Engineer: The target is an FeS cluster biogenesis domain-containing protein from Bacillaceae.

Target sequence: MKLRITEEAKQQLEQIQDPERPLIRLFYDTEGCGCGVNGLPTIRLEKEERPTDRKVENEDYSVIIDDQQATFFKKDMKLDFMRGTFRLSSPDGILNPIIPIKDVKEGATV

Starting minibinder: SGRNLRRVDRAVRRLERLVNVFDEVVDNGDKELFRQLGGVRIQTFLKFRNLRRFIERLIKKARGASRRFLKRKLRKAKRLRRRFIRTLARN

All structures and binding effects here are computed predictions, not laboratory measurements.

The first round pairs Q36F with V40S on binder helix 2. Q36 rests against target I94, their backbones hydrogen-bonded, and V40 sits on target I94 and P97. I'm worried this might wreck binding. Should I be?

Analyst: Yes, binding is predicted to worsen greatly. No reliable bound arrangement emerges, so the new contacts are unknown. Serine may be too small and polar for that hydrophobic patch, but neither mutation can be blamed alone. The start remains the parent.

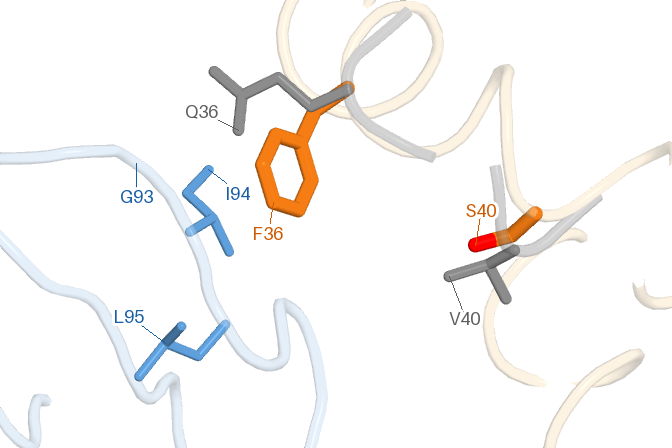
Q36F and V40S near target G93, I94 and L95, with the old binder overlaid on the new pose, old side chains gray, new ones orange and target residues blue. These views use one predicted model apiece and draw its polar contacts as dashes; the text counts only contacts that most of the models share.

Engineer: Binder N50, on helix 2, touches target C35 and hydrogen-bonds to target N38. Tell me if N50D compromises binding.

Analyst: It doesn't; it's predicted to strengthen it. D50 lies against target G36 instead. Aspartate is similar in size but negatively charged, which may suit this loop, though the contacts don't explain the gain. N50D joins the parent.

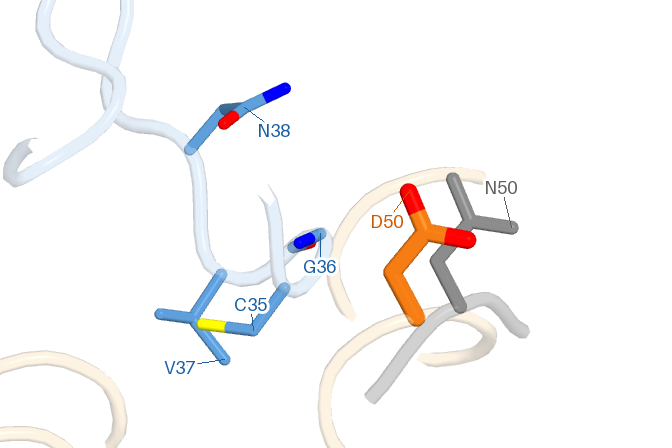
N50D beside target C35, G36, V37 and N38.

Engineer: On binder helix 1, R17 grazes target I98, P100 and D103, while helix 2's V40 covers target I94 and P97. Say what R17K with V40I does to the interaction.

Analyst: It loosens the modelled interaction sharply. K17 only brushes target P100, D103 and V110, and I40 skims target I94, L95 and P97. The binder gains contacts with target V110 and R87, but loses Q36's backbone bond, L18's contact with target P97 and Q43's with target L40. The pair seems to unseat the central packing, and the parent stays.

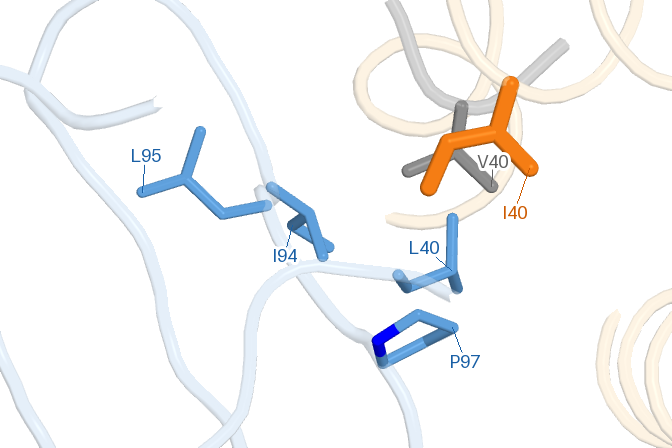
V40I with target L40, I94, L95 and P97.

Engineer: Next come V40Y and K47L on binder helix 2. V40 meets target I94 and P97. K47 hydrogen-bonds to the target's Y28 and its N38 and G39 backbone, and lies against its G39 and L40. Should I worry about binding?

Analyst: Yes, predicted binding is far worse, with no trustworthy pose to inspect. Tyrosine could crowd the valine's site, and leucine cannot make lysine's hydrogen bonds, but this round doesn't separate those possibilities. The pair is dropped.

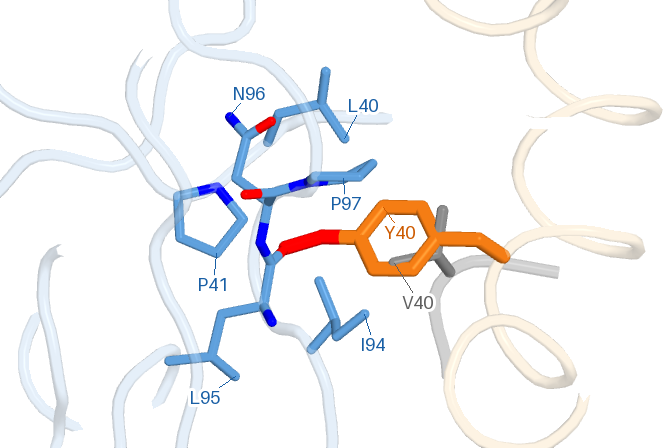
V40Y among target L40, P41, I94, L95, N96 and P97.

Engineer: Binder L18, on helix 1, nestles against target L40 and P97. Tell me if L18V compromises binding.

Analyst: Yes, predicted binding is compromised. V18 has no lasting target contact, and binder V21, Q43 and K47 also lose packing, although R14 and R17 gain some. Valine is probably too short to reach the hydrophobic surface. The parent keeps leucine.

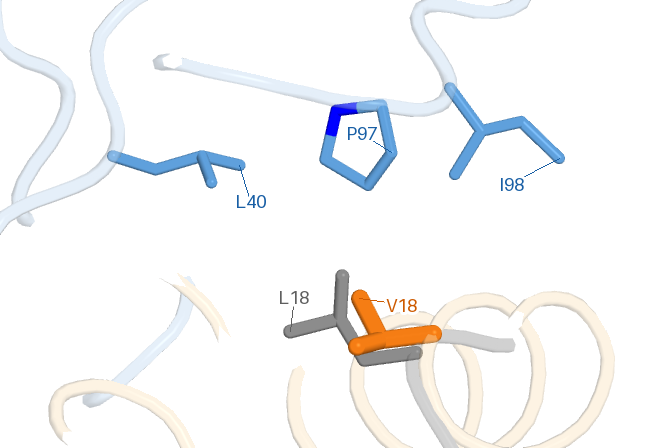
L18V facing target L40, P97 and I98.

Engineer: Binder R17 still makes only glancing contact with target I98, P100 and D103. Say what R17H alone does to the interaction.

Analyst: It's predicted to loosen it greatly. H17 just grazes target I98, and binder K47 loses its hydrogen bond to the target's G39 backbone. Arginine's reach and charge may matter near the target's acidic D103, though such light contacts don't explain so large a drop. Arginine stays.

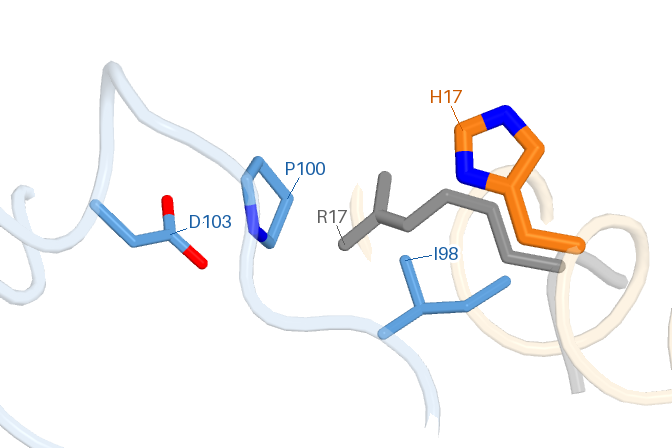
R17H near target I98, P100 and D103.

Engineer: Binder R14, on helix 1, forms a salt bridge with target D29. I'm worried R14K might wreck binding. Should I be?

Analyst: No, it's expected to enhance it. K14 bridges to both D29 and E31 on the target, and the pose shifts. Binder Q43 now hydrogen-bonds to the target's Y28 and G39 backbone, and binder L46 meets target N38. Meanwhile, binder R7 leaves target C33, and binder K47 leaves target G39. Lysine's compact charged tip may fit better between the acids. R14K is carried forward.

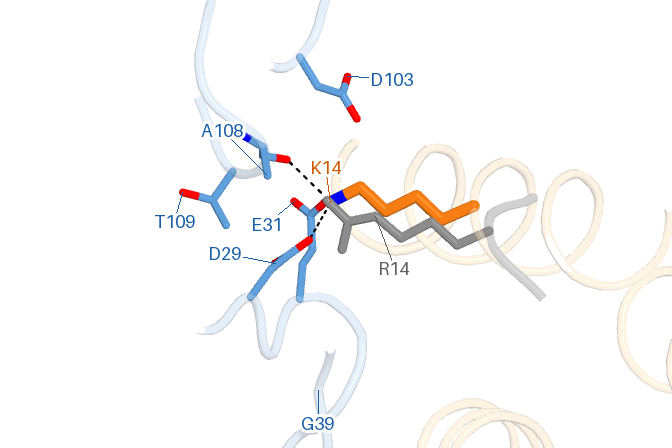
R14K with nearby target residues, including D29, E31 and G39.

Engineer: In this parent, binder R17 lies along target I98 and P100 and forms a salt bridge with target D103. Tell me if R17A compromises binding.

Analyst: Yes, computed binding weakens. A17 retains only a faint touch on target I98, and binder Q43 loses its bond to the target's G39 backbone. Removing both the long chain and its charge is the likely cost, so the parent stands.

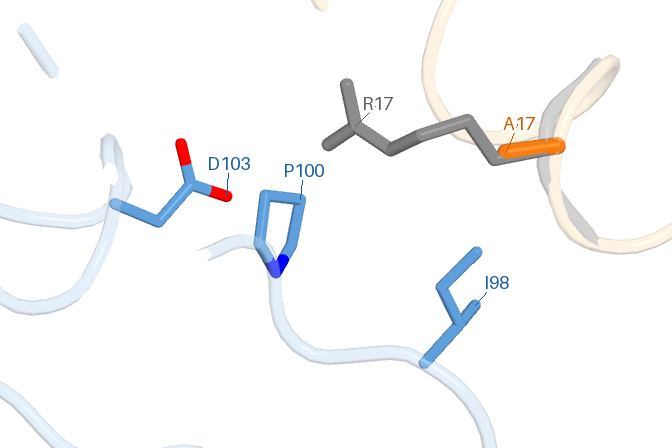
R17A opposite target I98, P100 and D103.

Engineer: Binder R75, on helix 3, has no persistent contact with the target. Say what R75K does to the interaction.

Analyst: Nothing notable; the predicted interaction holds. K75 doesn't engage the target either, so this charge-preserving swap presumably has little to disturb. The parent retains R75.

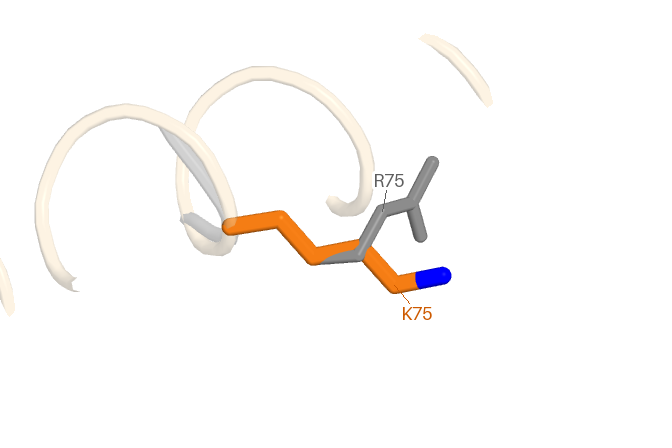
R75K, with no target residue close enough to show.

Engineer: On binder helix 2, L46 leans on target N38, and R57 brushes target G34. Should I worry that L46S with R57N might wreck binding?

Analyst: Yes, binding is predicted to suffer badly. Neither new residue holds a target contact. Binder R10 and K14 both lose their salt bridges to target E31, although binder K47 gains contacts with target N38 and L40. The shorter side chains may leave this target loop less supported, but their separate effects are unknown. Neither is kept.

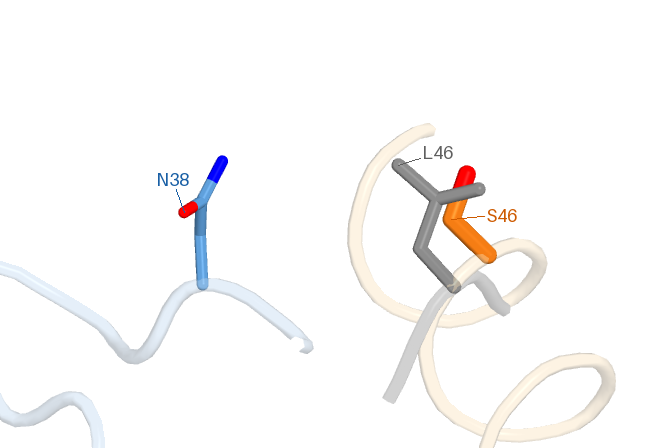
L46S beside target N38.

Engineer: Back to binder R17, with its packing on target I98 and P100 and its bridge to target D103. Tell me if R17I compromises binding.

Analyst: Yes, severely, in the prediction. I17 rests on target I98 but misses the other partners. Binder K14 loses its bridge to target E31, and binder Q43 loses its hydrogen bonds. Histidine, alanine and isoleucine all lack arginine's reach and dependable positive charge, which plausibly explains why each falls short. R17 remains.

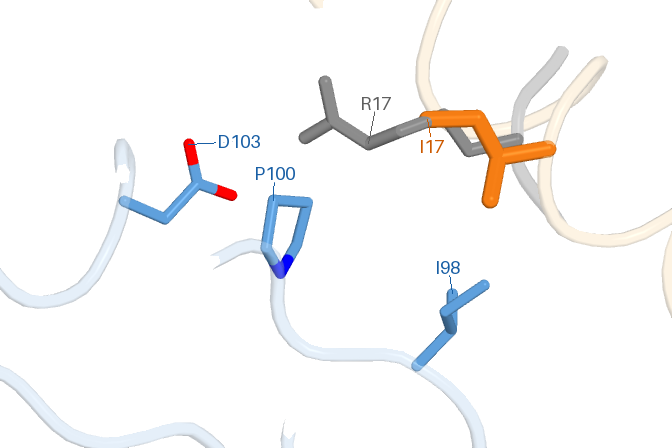
R17I alongside target I98, P100 and D103.

Engineer: Binder R13, on helix 1, has no stable target partner, and binder K47 now only skims target D29, E31, N38, G39 and L40. Say what R13E with K47L does to the interaction.

Analyst: It tightens the predicted interaction. E13 forms a salt bridge with target K102, and L47 settles against target N38 and G39, though binder R17 now sits near the like charge of K102. Either the charge pairing or the firmer packing could be responsible. K47L also appears in the unfavorable pair with V40Y, but both its partner and the parent differ here. R13E and K47L enter the parent.

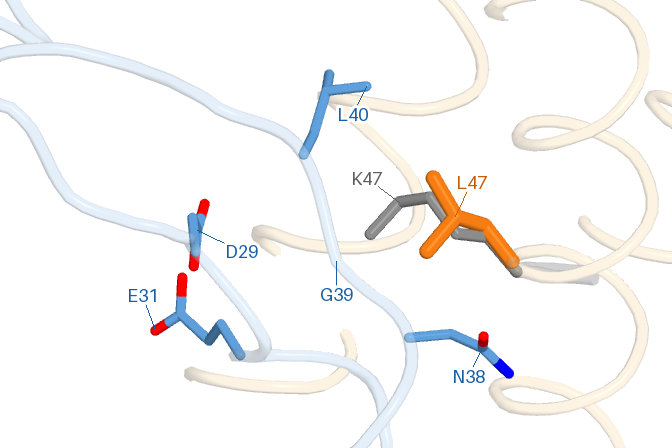
K47L among target D29, E31, N38, G39 and L40.

Engineer: Binder F54, on helix 2, lies against target G34. I'm worried F54H might wreck binding. Should I be?

Analyst: No, it seems to leave predicted binding alone. H54 touches target C33 as well as G34, suggesting that a smaller, more polar ring can cover this loop too. The parent keeps F54.

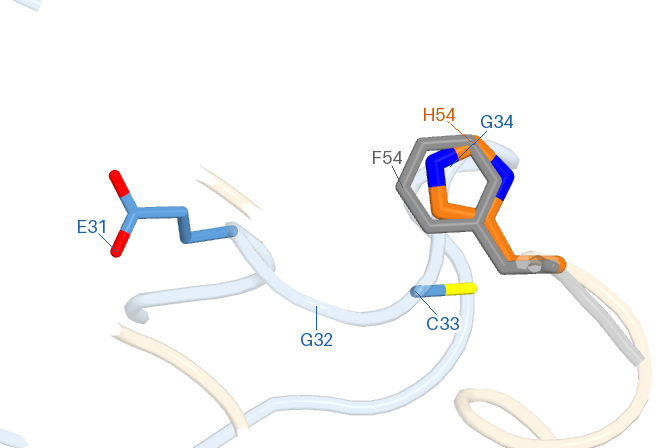
F54H beside target E31, G32, C33 and G34.

Engineer: Take that same phenylalanine over target G34. Tell me if F54W compromises binding.

Analyst: No, modelled binding is intact and about the same. W54 spreads across target G32, C33 and G34 without any clear benefit. The site appears tolerant of ring size, and the parent is unchanged.

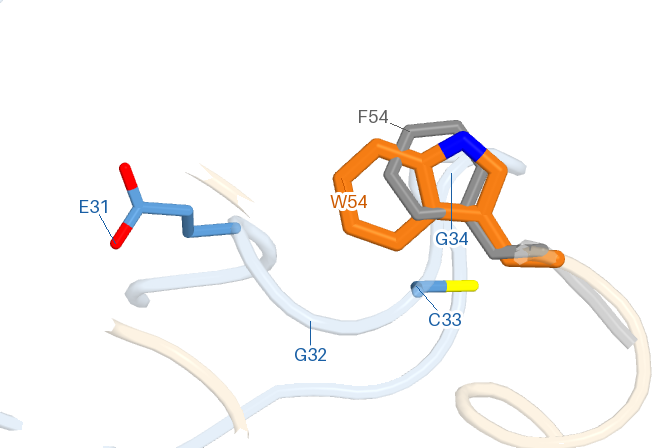
F54W beside target E31, G32, C33 and G34.

Engineer: Binder V40 still sits on target I94 and P97. Say what V40K does to the interaction.

Analyst: It loosens the computed interaction. K40 instead contacts target L95 and hydrogen-bonds to its backbone, while binder Q43 loses its bond to target Y28. The new bond probably cannot repay the loss of compact hydrophobic packing. Valine stays.

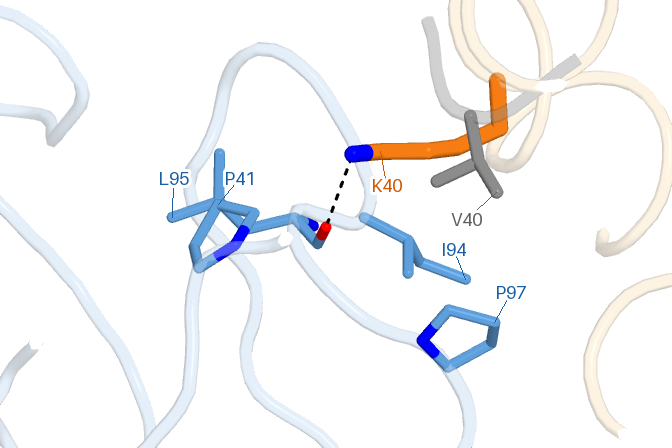
V40K with target P41, I94, L95 and P97.

Engineer: Binder E13 has that salt bridge with target K102. Should I worry that E13D might wreck binding?

Analyst: No, binding is predicted to stay much the same. The shorter D13 loses the bridge, but binder R17 is also no longer close to the target's positive K102. Those changes may offset each other, or the bridge may contribute little. The parent retains E13.

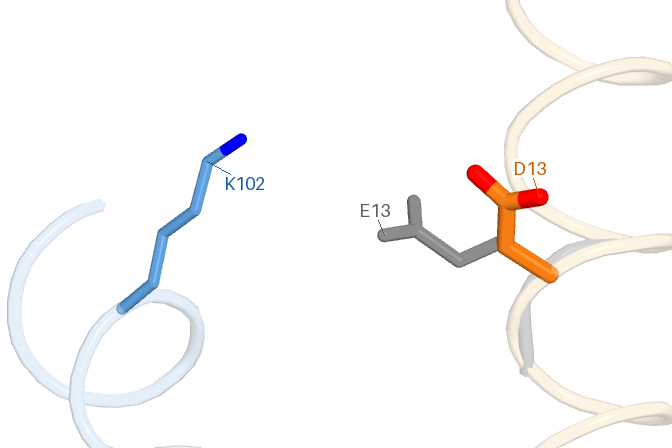
E13D near target K102.

Engineer: Binder L37, on helix 2, presses against target I94 and P97. Tell me if L37A compromises binding.

Analyst: Yes, predicted binding is heavily compromised. A37 scarcely reaches target I94 and loses target P97. Binder L33 picks up contacts with target R87 and I94, but apparently cannot replace leucine's bulk over this patch. L37 is kept.

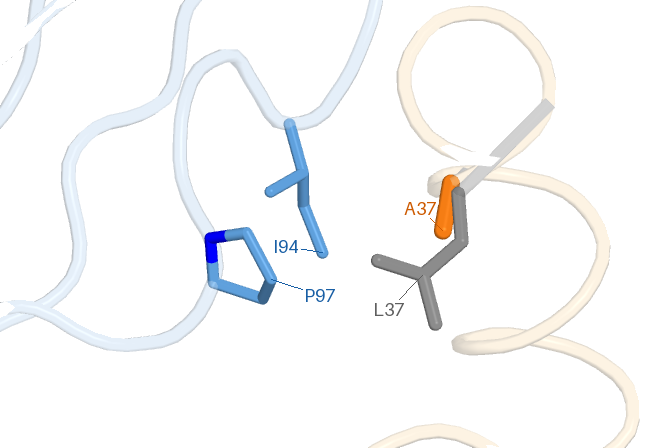
L37A facing target I94 and P97.

Engineer: Which design ranks highest overall?

Analyst: The one carrying R13E, R14K, K47L and N50D. It is predicted to bind far better than the start, with a confidently modelled interface.

Its sequence: SGRNLRRVDRAVEKLERLVNVFDEVVDNGDKELFRQLGGVRIQTFLLFRDLRRFIERLIKKARGASRRFLKRKLRKAKRLRRRFIRTLARN

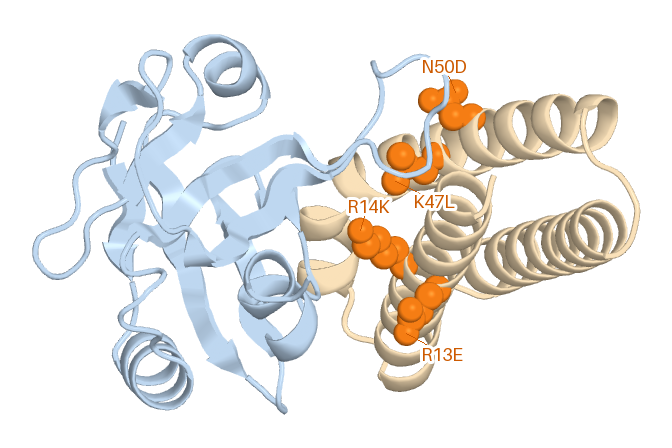
The whole final complex, with the target pale blue, the binder pale orange and side chains that differ from the start as orange spheres.

Engineer: What does this target want from a binder?

Analyst: The predictions favor hydrophobic cover over the target's L40, I94, P97 and I98, supplied by binder leucines at 18 and 37 and valines at 21 and 40. Binder Q36 adds a backbone hydrogen bond to target I94.

Around that patch, they favor matched charges, especially binder K14 between target D29 and E31, and binder R17 reaching target D103. Binder R10, E13 and E24 pair with target E31, K102 and R83 respectively, though E13's bridge appears dispensable. On helix 2, Q43 hydrogen-bonds to target Y28 and G39, while leucines at 46 and 47 and aspartate at 50 gather around target N38. Binder position 54 accepts several rings.

The predictions argue against shortening binder L18 or L37, replacing R17 with a shorter, neutral residue, or putting lysine at 40. Serine, isoleucine and tyrosine at 40, and serine at 46, also look unfavorable, but that evidence comes only from paired mutations.